# Side-chain choices in a minibinder against a DUF3168 domain-containing protein

Target, a DUF3168 domain-containing protein: MLPIAPMPDVELVAIDLLAEVLDDSVTVGSEWPEDLAQHLPVVAVSLGPSGGSAIKAVTANRGLDIDVLAPTKGEARDLAALVSAHLIAAQGTKRPGAQIYGVDETSFIWLPDPVTNIPRYVLVMSMVVRPA

Starting minibinder: SKKLLKQLINDPLYKKVVKSIKKRAKIYADSGKSQEGFYQAMRIILRAFVSILVDREGIKLSDKEFDEAVQELQNFIKKEYKDEFDELFRRAQQ

The two are predicted to dock like this:
């Protein structure tokens, strides 16, 4: 009997990948930092609703909700475009514990935070992975 | 066109994009991916960068013109950093 490997933590996979490739000035994490304005630009990655179909117990399709915050709308938009591109460029690569098969951008939306007034774009990405 | 290429390489975002591409080159090399696979990934990132600049500057390009601009930028970067990329992937084969 072969051991059963759990599906990868797609949120952590994306965070680690983005932290490695984005400019050092960008804060990447699973949550907004407490002093948000002091940490801009920020990329916050959270696991969204599970995607639609995946091949049973072989791969998983996971949704990622990504907040991209920056001092200006243009900076937030530019960073969001680069975040999406870096995740898509990770298709076909292997990360610790995860083989990435497909990455797609399903949403790219201007959704400023009315409470903080900080510019925000929201990405919704899908990522298909298997244990590796 | 050569005019757009000069705008791209002189844009303040260019140096950050190149730095990110170099980080990805190292990831590809360390994970055993081919140098050609890295160039395919680089093209995805460069398409985003070209899109950012043309949208910001109000430059209208046909699909063909856009693809040509991306290719010209990629060729420029490949030539400019060839030795660094070649060394990275050569070392990874040790």
């Amino acid at each position: 009997m072969l051991p059963i490997a759990p599906m990868p933590d797609v949120e952590l996979v994306a965070i680690d990948l983005l932290a490695e490739v984005l400019d050092d000035s960008v804060t990447v994490g699973s949550e907004w930092p407490e002093d948000l304005a002091q940490h801009l630009p920020v990329v916050a990655v959270s696991l969204g609703p599970s995607g639609g179909s995946a091949i049973k117990a072989v791969t998983a399709n996971r949704g990622l909700d990504i907040d991209v915050l920056a001092p200006t709308k243009g900076e937030a938009r530019d960073l969001a475009a680069l975040v999406s591109a870096h995740l898509i460029a990770a298709q076909g690569t292997k990360r610790p514990g995860a083989q990435i098969y497909g990455v797609d951008e399903t949403s790219f939306i201007w959704l400023p935070d009315p409470v903080t007034n900080i510019p925000r774009y929201v990405l919704v990405m899908s990522m298909v992975v298997r244990p590796a | 066109s050569k005019k757009l290429l000069k705008q791209l390489i002189n844009d303040p975002l260019y140096k950050k994009v190149v730095k990110s591409i170099k980080k990805r080159a190292k990831i590809y090399a360390d994970s055993g991916k081919s140098q050609e696979g890295f160039y395919q990934a680089m093209r995805i990132i460069l398409r985003a960068f070209v899109s950012i600049l043309v949208d910001r500057e109000g430059i209208k390009l046909s699909d063909k013109e856009f693809d040509e601009a991306v290719q010209e930028l990629q060729n420029f970067i490949k030539k400019e950093y060839k030795d660094e990329f070649d060394e990275l992937f050569r070392r990874a084969q040790q």

Every structure and binding outcome here was a prediction, and nothing was measured.

## Helix 3 and helix 4

Trial 1 made the substitution A41F in binder helix 3, where the alanine rested against target A89. The variant was predicted to bind far worse than its parent, the starting design. It could not be placed reliably on the target, so there were no new contacts to inspect. An alanine facing another alanine often marks a close approach between helices, and a phenyl ring probably had no room there.

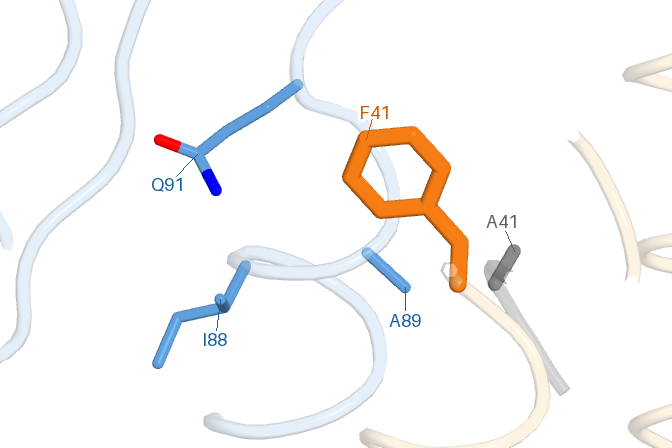
A41F, with the old side chain in gray, the new one in orange, and target I88, A89 and Q91 in blue. The close-ups each come from a single predicted structure, whose polar contacts are dashed; a bond that most other predictions lack is treated as absent in the text.

Trial 2 tested R90K in binder helix 4, at an arginine with no consistent target contact. This substitution was predicted to be neutral and was not kept. The lysine found no partner either, as might be expected when one long cation replaces another away from the interface.

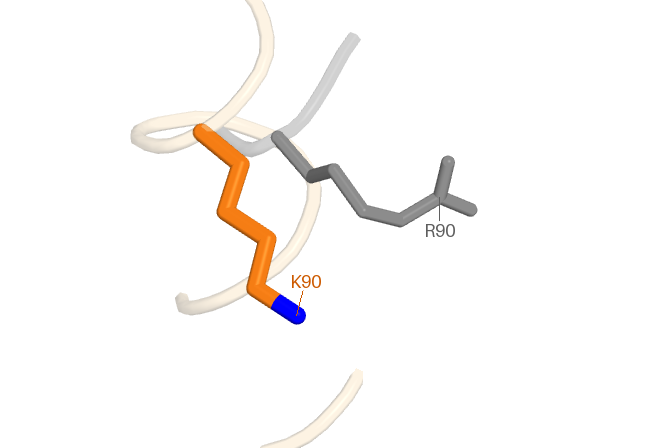
R90K, with no target residue near enough to be drawn.

## Helix 2 and the target's acidic loop

In trial 3, K16H replaced a helix 2 lysine that lay against D23 in a target loop. Predicted binding was much worse than the parent's, even though the histidine formed a hydrogen bond to D23. Histidine is shorter than lysine and mostly uncharged at neutral pH, so that bond may have been poor compensation for losing a flexible cation beside an acidic loop.

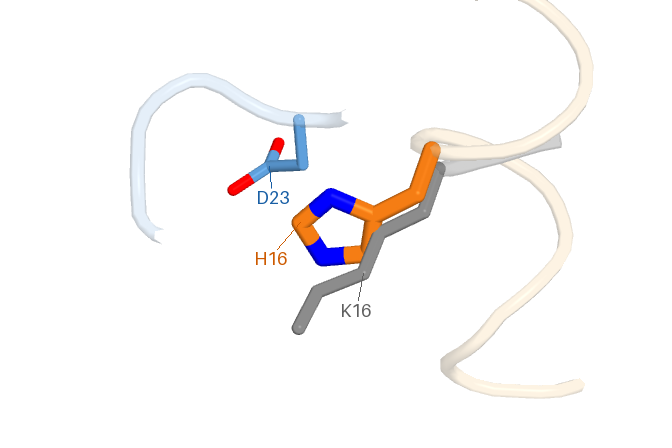
K16H beside target D23.

Trial 4 introduced K23Q further along the same helix. Binder K23 touched target V21, donated a hydrogen bond to the backbone of target L22 and formed a salt bridge with target D24. The change was predicted to be strongly deleterious. Glutamine retained only the V21 contact, which suggested that the lysine's charged tip mattered in this parent, beyond any packing by its aliphatic stem.

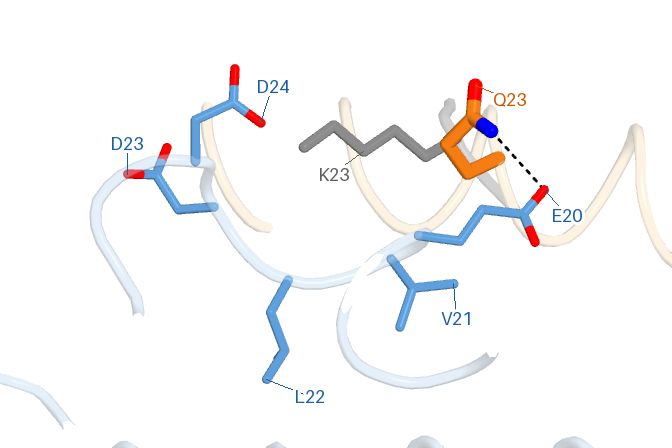
K23Q with the target stretch from E20 to D24.

## Helix 3 along the target helix

Trial 5, R56A, shortened a helix 3 arginine that formed a salt bridge with target D78. The variant was predicted to bind far worse, and no dependable docked arrangement emerged. Alanine has neither the charge nor the reach to pair with that aspartate, so the salt bridge may have helped to position this end of the helix in the starting design.

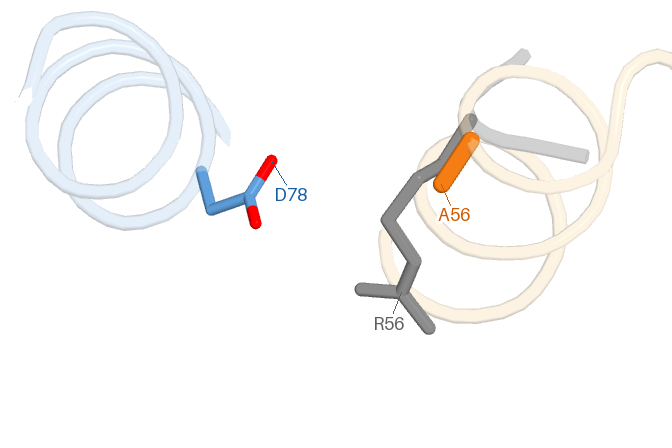
R56A and target D78.

Trial 6 placed A48H in the middle of helix 3, where the alanine only grazed target A81, L82 and A85. A large loss of binding was predicted, with the binder's placement left uncertain. Light contact need not mean spare room: the methyl group probably sat in a narrow, nonpolar gap that could not accept a larger, polar ring.

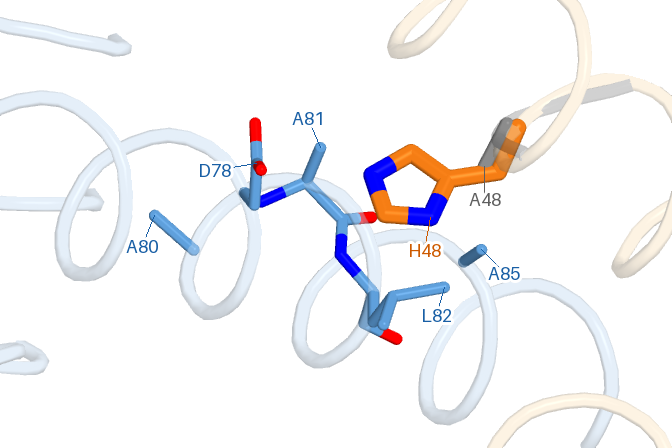
A48H laid onto the parent's pose, with target D78, A80, A81, L82 and A85.

## The far end of helix 2

Trial 7 tried Y28H. The binder's tyrosine made a hydrogen bond to the backbone of target A89 and leaned on T93 in the adjoining target strand. This variant was predicted to bind better and became the parent.

H28 kept the T93 contact without the hydrogen bond, and binder I27 now reached T93 too. Binder K23 and K33 lost their hydrogen bonds to the backbones of target L22 and G92, respectively. The smaller ring may have let helix 2 settle more comfortably against the strand, although the contacts alone did not clearly explain the gain.

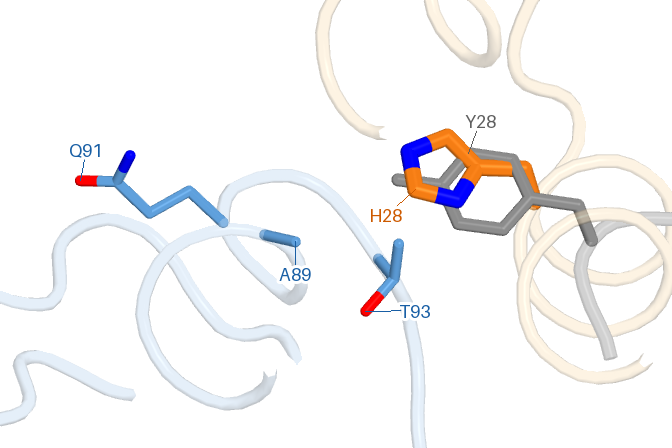
Y28H with target A89, Q91 and T93.

## Helix 3 opposite target D78

In trial 8, I52H changed a helix 3 isoleucine that sat against target D78 and L82. Predicted binding was about the same, so the parent kept its isoleucine. The histidine hydrogen-bonded to D78 and touched target R77 and A81.

Helix 2 contacts shifted as well. Binder L13 moved from target L82 to D78, binder K19 gained a salt bridge with target D23, and binder S20 met target H86. Meanwhile, binder K16 left D23 and binder K23 lost a hydrogen bond to the target's E20 backbone. The gains and losses plausibly cancelled.

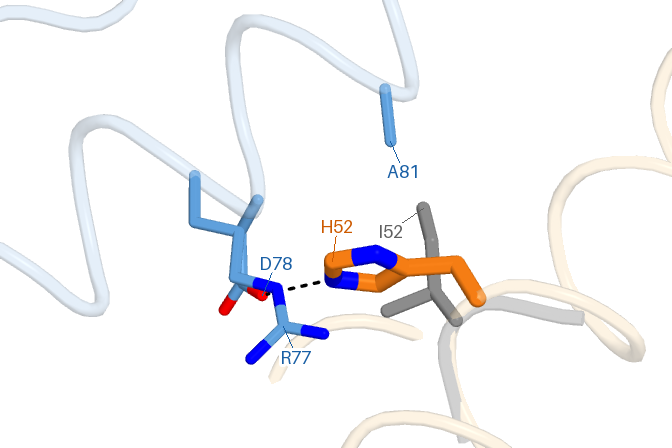
I52H with target R77, D78 and A81, the parent binder laid onto the new pose.

Trial 9 put I52F at the same position, again replacing the isoleucine against target D78 and L82. It was predicted to be strongly deleterious, and the complex could not be modelled with confidence. Since histidine had been tolerated, a ring as such was unlikely to be the problem. Phenylalanine is somewhat larger and offers no hydrogen bond to the aspartate it would crowd, which could account for the difference.

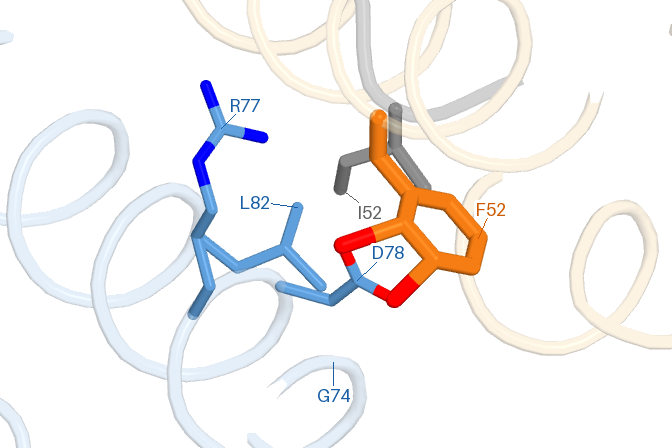
I52F with target G74, R77, D78 and L82.

## The middle of helix 2

Trial 10 made S20Y at a binder serine that hydrogen-bonded to the backbone of target V21. The result was predicted to bind much worse than the parent and had no trustworthy bound position. Tyrosine also carries a hydroxyl, but at the far end of a bulky ring, so it probably could neither reproduce the short bond nor fit the space.

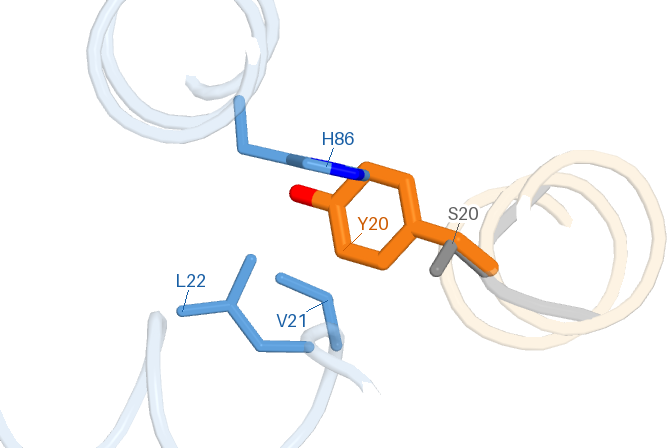
S20Y laid onto the parent's pose, with target V21, L22 and H86.

In trial 11, I27R replaced a binder isoleucine that contacted target E20 and T93. This was predicted to be deleterious. The arginine kept the T93 contact and formed a salt bridge with E20, but it also came close to the positive charge of target R95. Binder R24 lost its hydrogen bond to the backbone of target H86. Repulsion and the disturbed neighbour may together have outweighed the new ion pair.

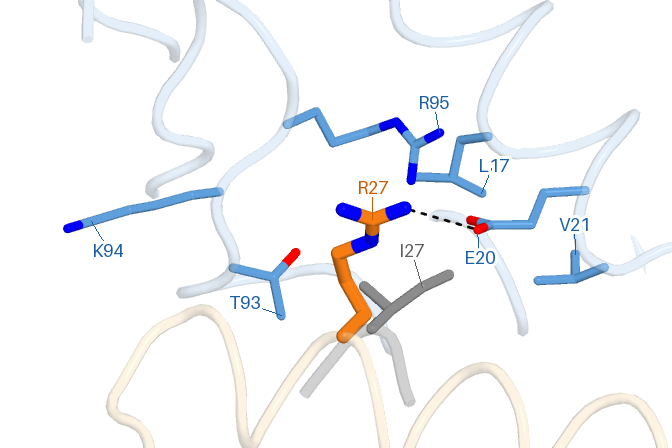
I27R among target L17, E20, V21, T93, K94 and R95.

## Helix 3 opposite target H86

Trial 12 tested I45M, at a binder isoleucine nestled against target H86 and A89. Binding was predicted to be far worse. Methionine still touched H86 but contacted target A85 in place of A89. A long, flexible chain probably filled this spot less well than compact isoleucine.

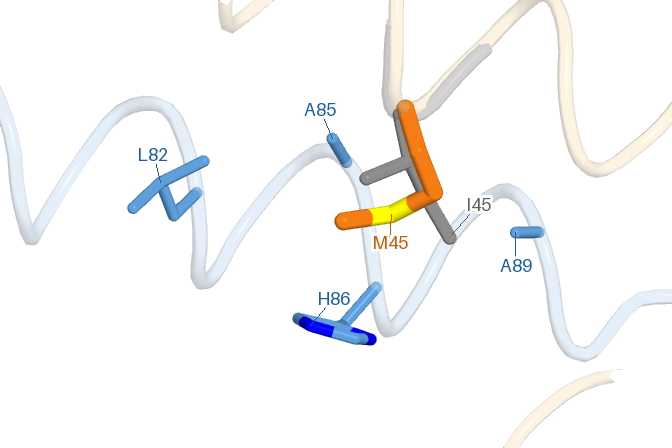
I45M with target L82, A85, H86 and A89.

Trial 13, I45L, exchanged the same isoleucine over H86 and A89 for its isomer. The variant was predicted to bind worse than the parent, though the drop was smaller than with methionine. Leucine likewise traded A89 for A85, and binder L13 lost contact with target L82. Both replacements were hydrophobic, so the likely requirement was shape, with isoleucine's branch near the backbone helping it to cover A89.

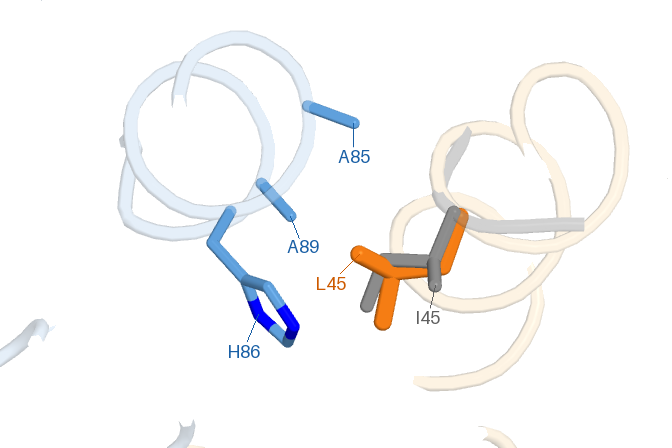
I45L with target A85, H86 and A89.

## The edges of the interface

Trial 14 returned to the binder lysine lying against target D23, this time with K16N. The substitution was predicted to be deleterious, and the asparagine only brushed D23. Together with the earlier histidine result, this suggested that the position benefited from length and positive charge, which a shorter polar group could not supply.

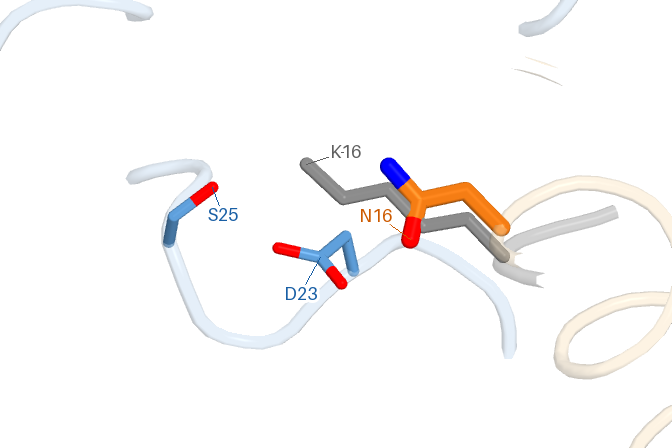
K16N with target D23 and S25.

Trial 15 introduced K33L in the binder loop between helices 2 and 3, where the lysine touched target G92. Better binding was predicted, and the substitution joined Y28H in the parent. Leucine lay against both G92 and T93. The lysine had no salt bridge and had already lost its hydrogen bond to the target backbone, so a branched nonpolar group probably covered the strand better while giving up little.

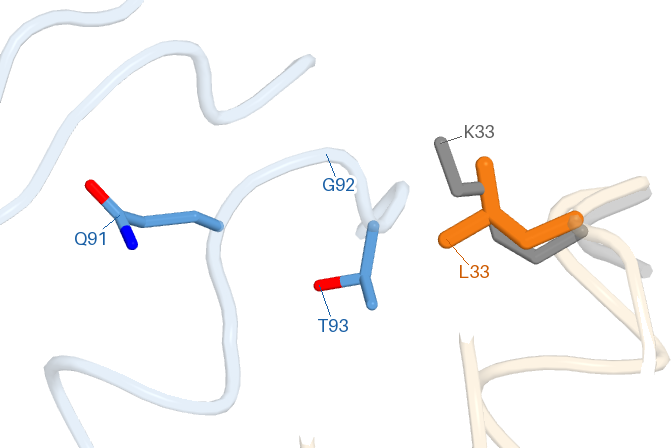
K33L with target Q91, G92 and T93.

## Helix 2 opposite target H86

In trial 16, R24I replaced a binder arginine that hydrogen-bonded to both the backbone and the side chain of target H86 and rested on target A89 and A90. The variant was predicted to bind better and became the new parent.

Isoleucine fitted against target V21 and H86. Around it, binder S20 gained contact with H86, binder H28 formed a hydrogen bond to the A89 backbone, and binder I27 exchanged target E20 for R95. Burying an arginine means stripping water from its charge, a cost that its hydrogen bonds may not have repaid. A compact hydrophobic residue would avoid that cost and may have let its neighbours move closer.

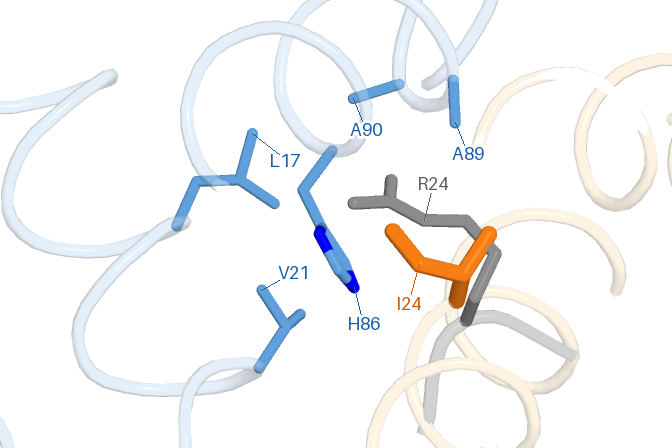
R24I among target L17, V21, H86, A89 and A90.

## Helix 1

Trial 17 made L8A in binder helix 1, at a leucine with no persistent contact with the target. Predicted binding was essentially unchanged, and the parent was retained. The alanine did not engage the target either, which probably explained the indifference.

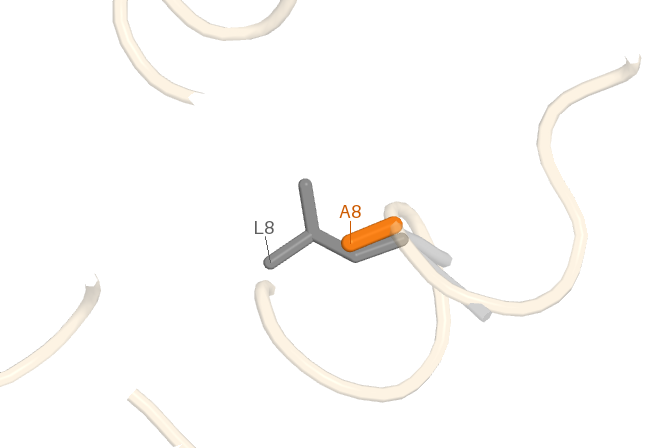
L8A, with no target residue close enough to show.

## The interface as a whole

The best design carried R24I/Y28H/K33L and was predicted to bind far better than the starting design.

Its sequence: SKKLLKQLINDPLYKKVVKSIKKIAKIHADSGLSQEGFYQAMRIILRAFVSILVDREGIKLSDKEFDEAVQELQNFIKKEYKDEFDELFRRAQQ

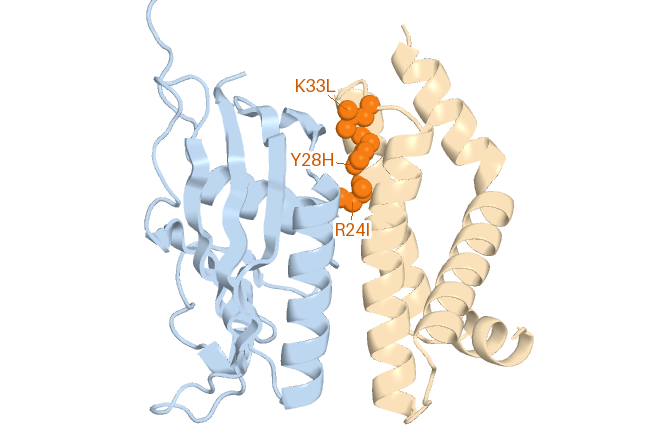
The final complex, with the target in pale blue, the binder in pale orange and the side chains of R24I/Y28H/K33L as orange spheres.

The predictions favored compact, largely nonpolar side chains over the target surface running from V21 and H86 to the G92–R95 strand. On the binder, that meant isoleucine at 24 and 27, histidine rather than tyrosine at 28, and leucine at 33. Along the target helix, binder A41, I44, I45 and I52 supplied the packing, helped by L13, although positions 13 and 44 were never varied. Isoleucine was preferred at 45, while 52 also accepted a histidine able to bond with target D78.

Near the target's acidic residues, the predictions favored keeping binder K16, K23 and R56. The latter two were tested only in the starting design, and of the three, only K16 showed a salt bridge in the final model.

The changes to avoid, by these predictions, were rings at the small binder positions 20, 41 and 48, phenylalanine at 52, and arginine at 27 beside target R95. A new hydrogen bond or salt bridge did not by itself bring better predicted binding, which appeared to depend more on a side chain's size, shape and charge suiting its surroundings.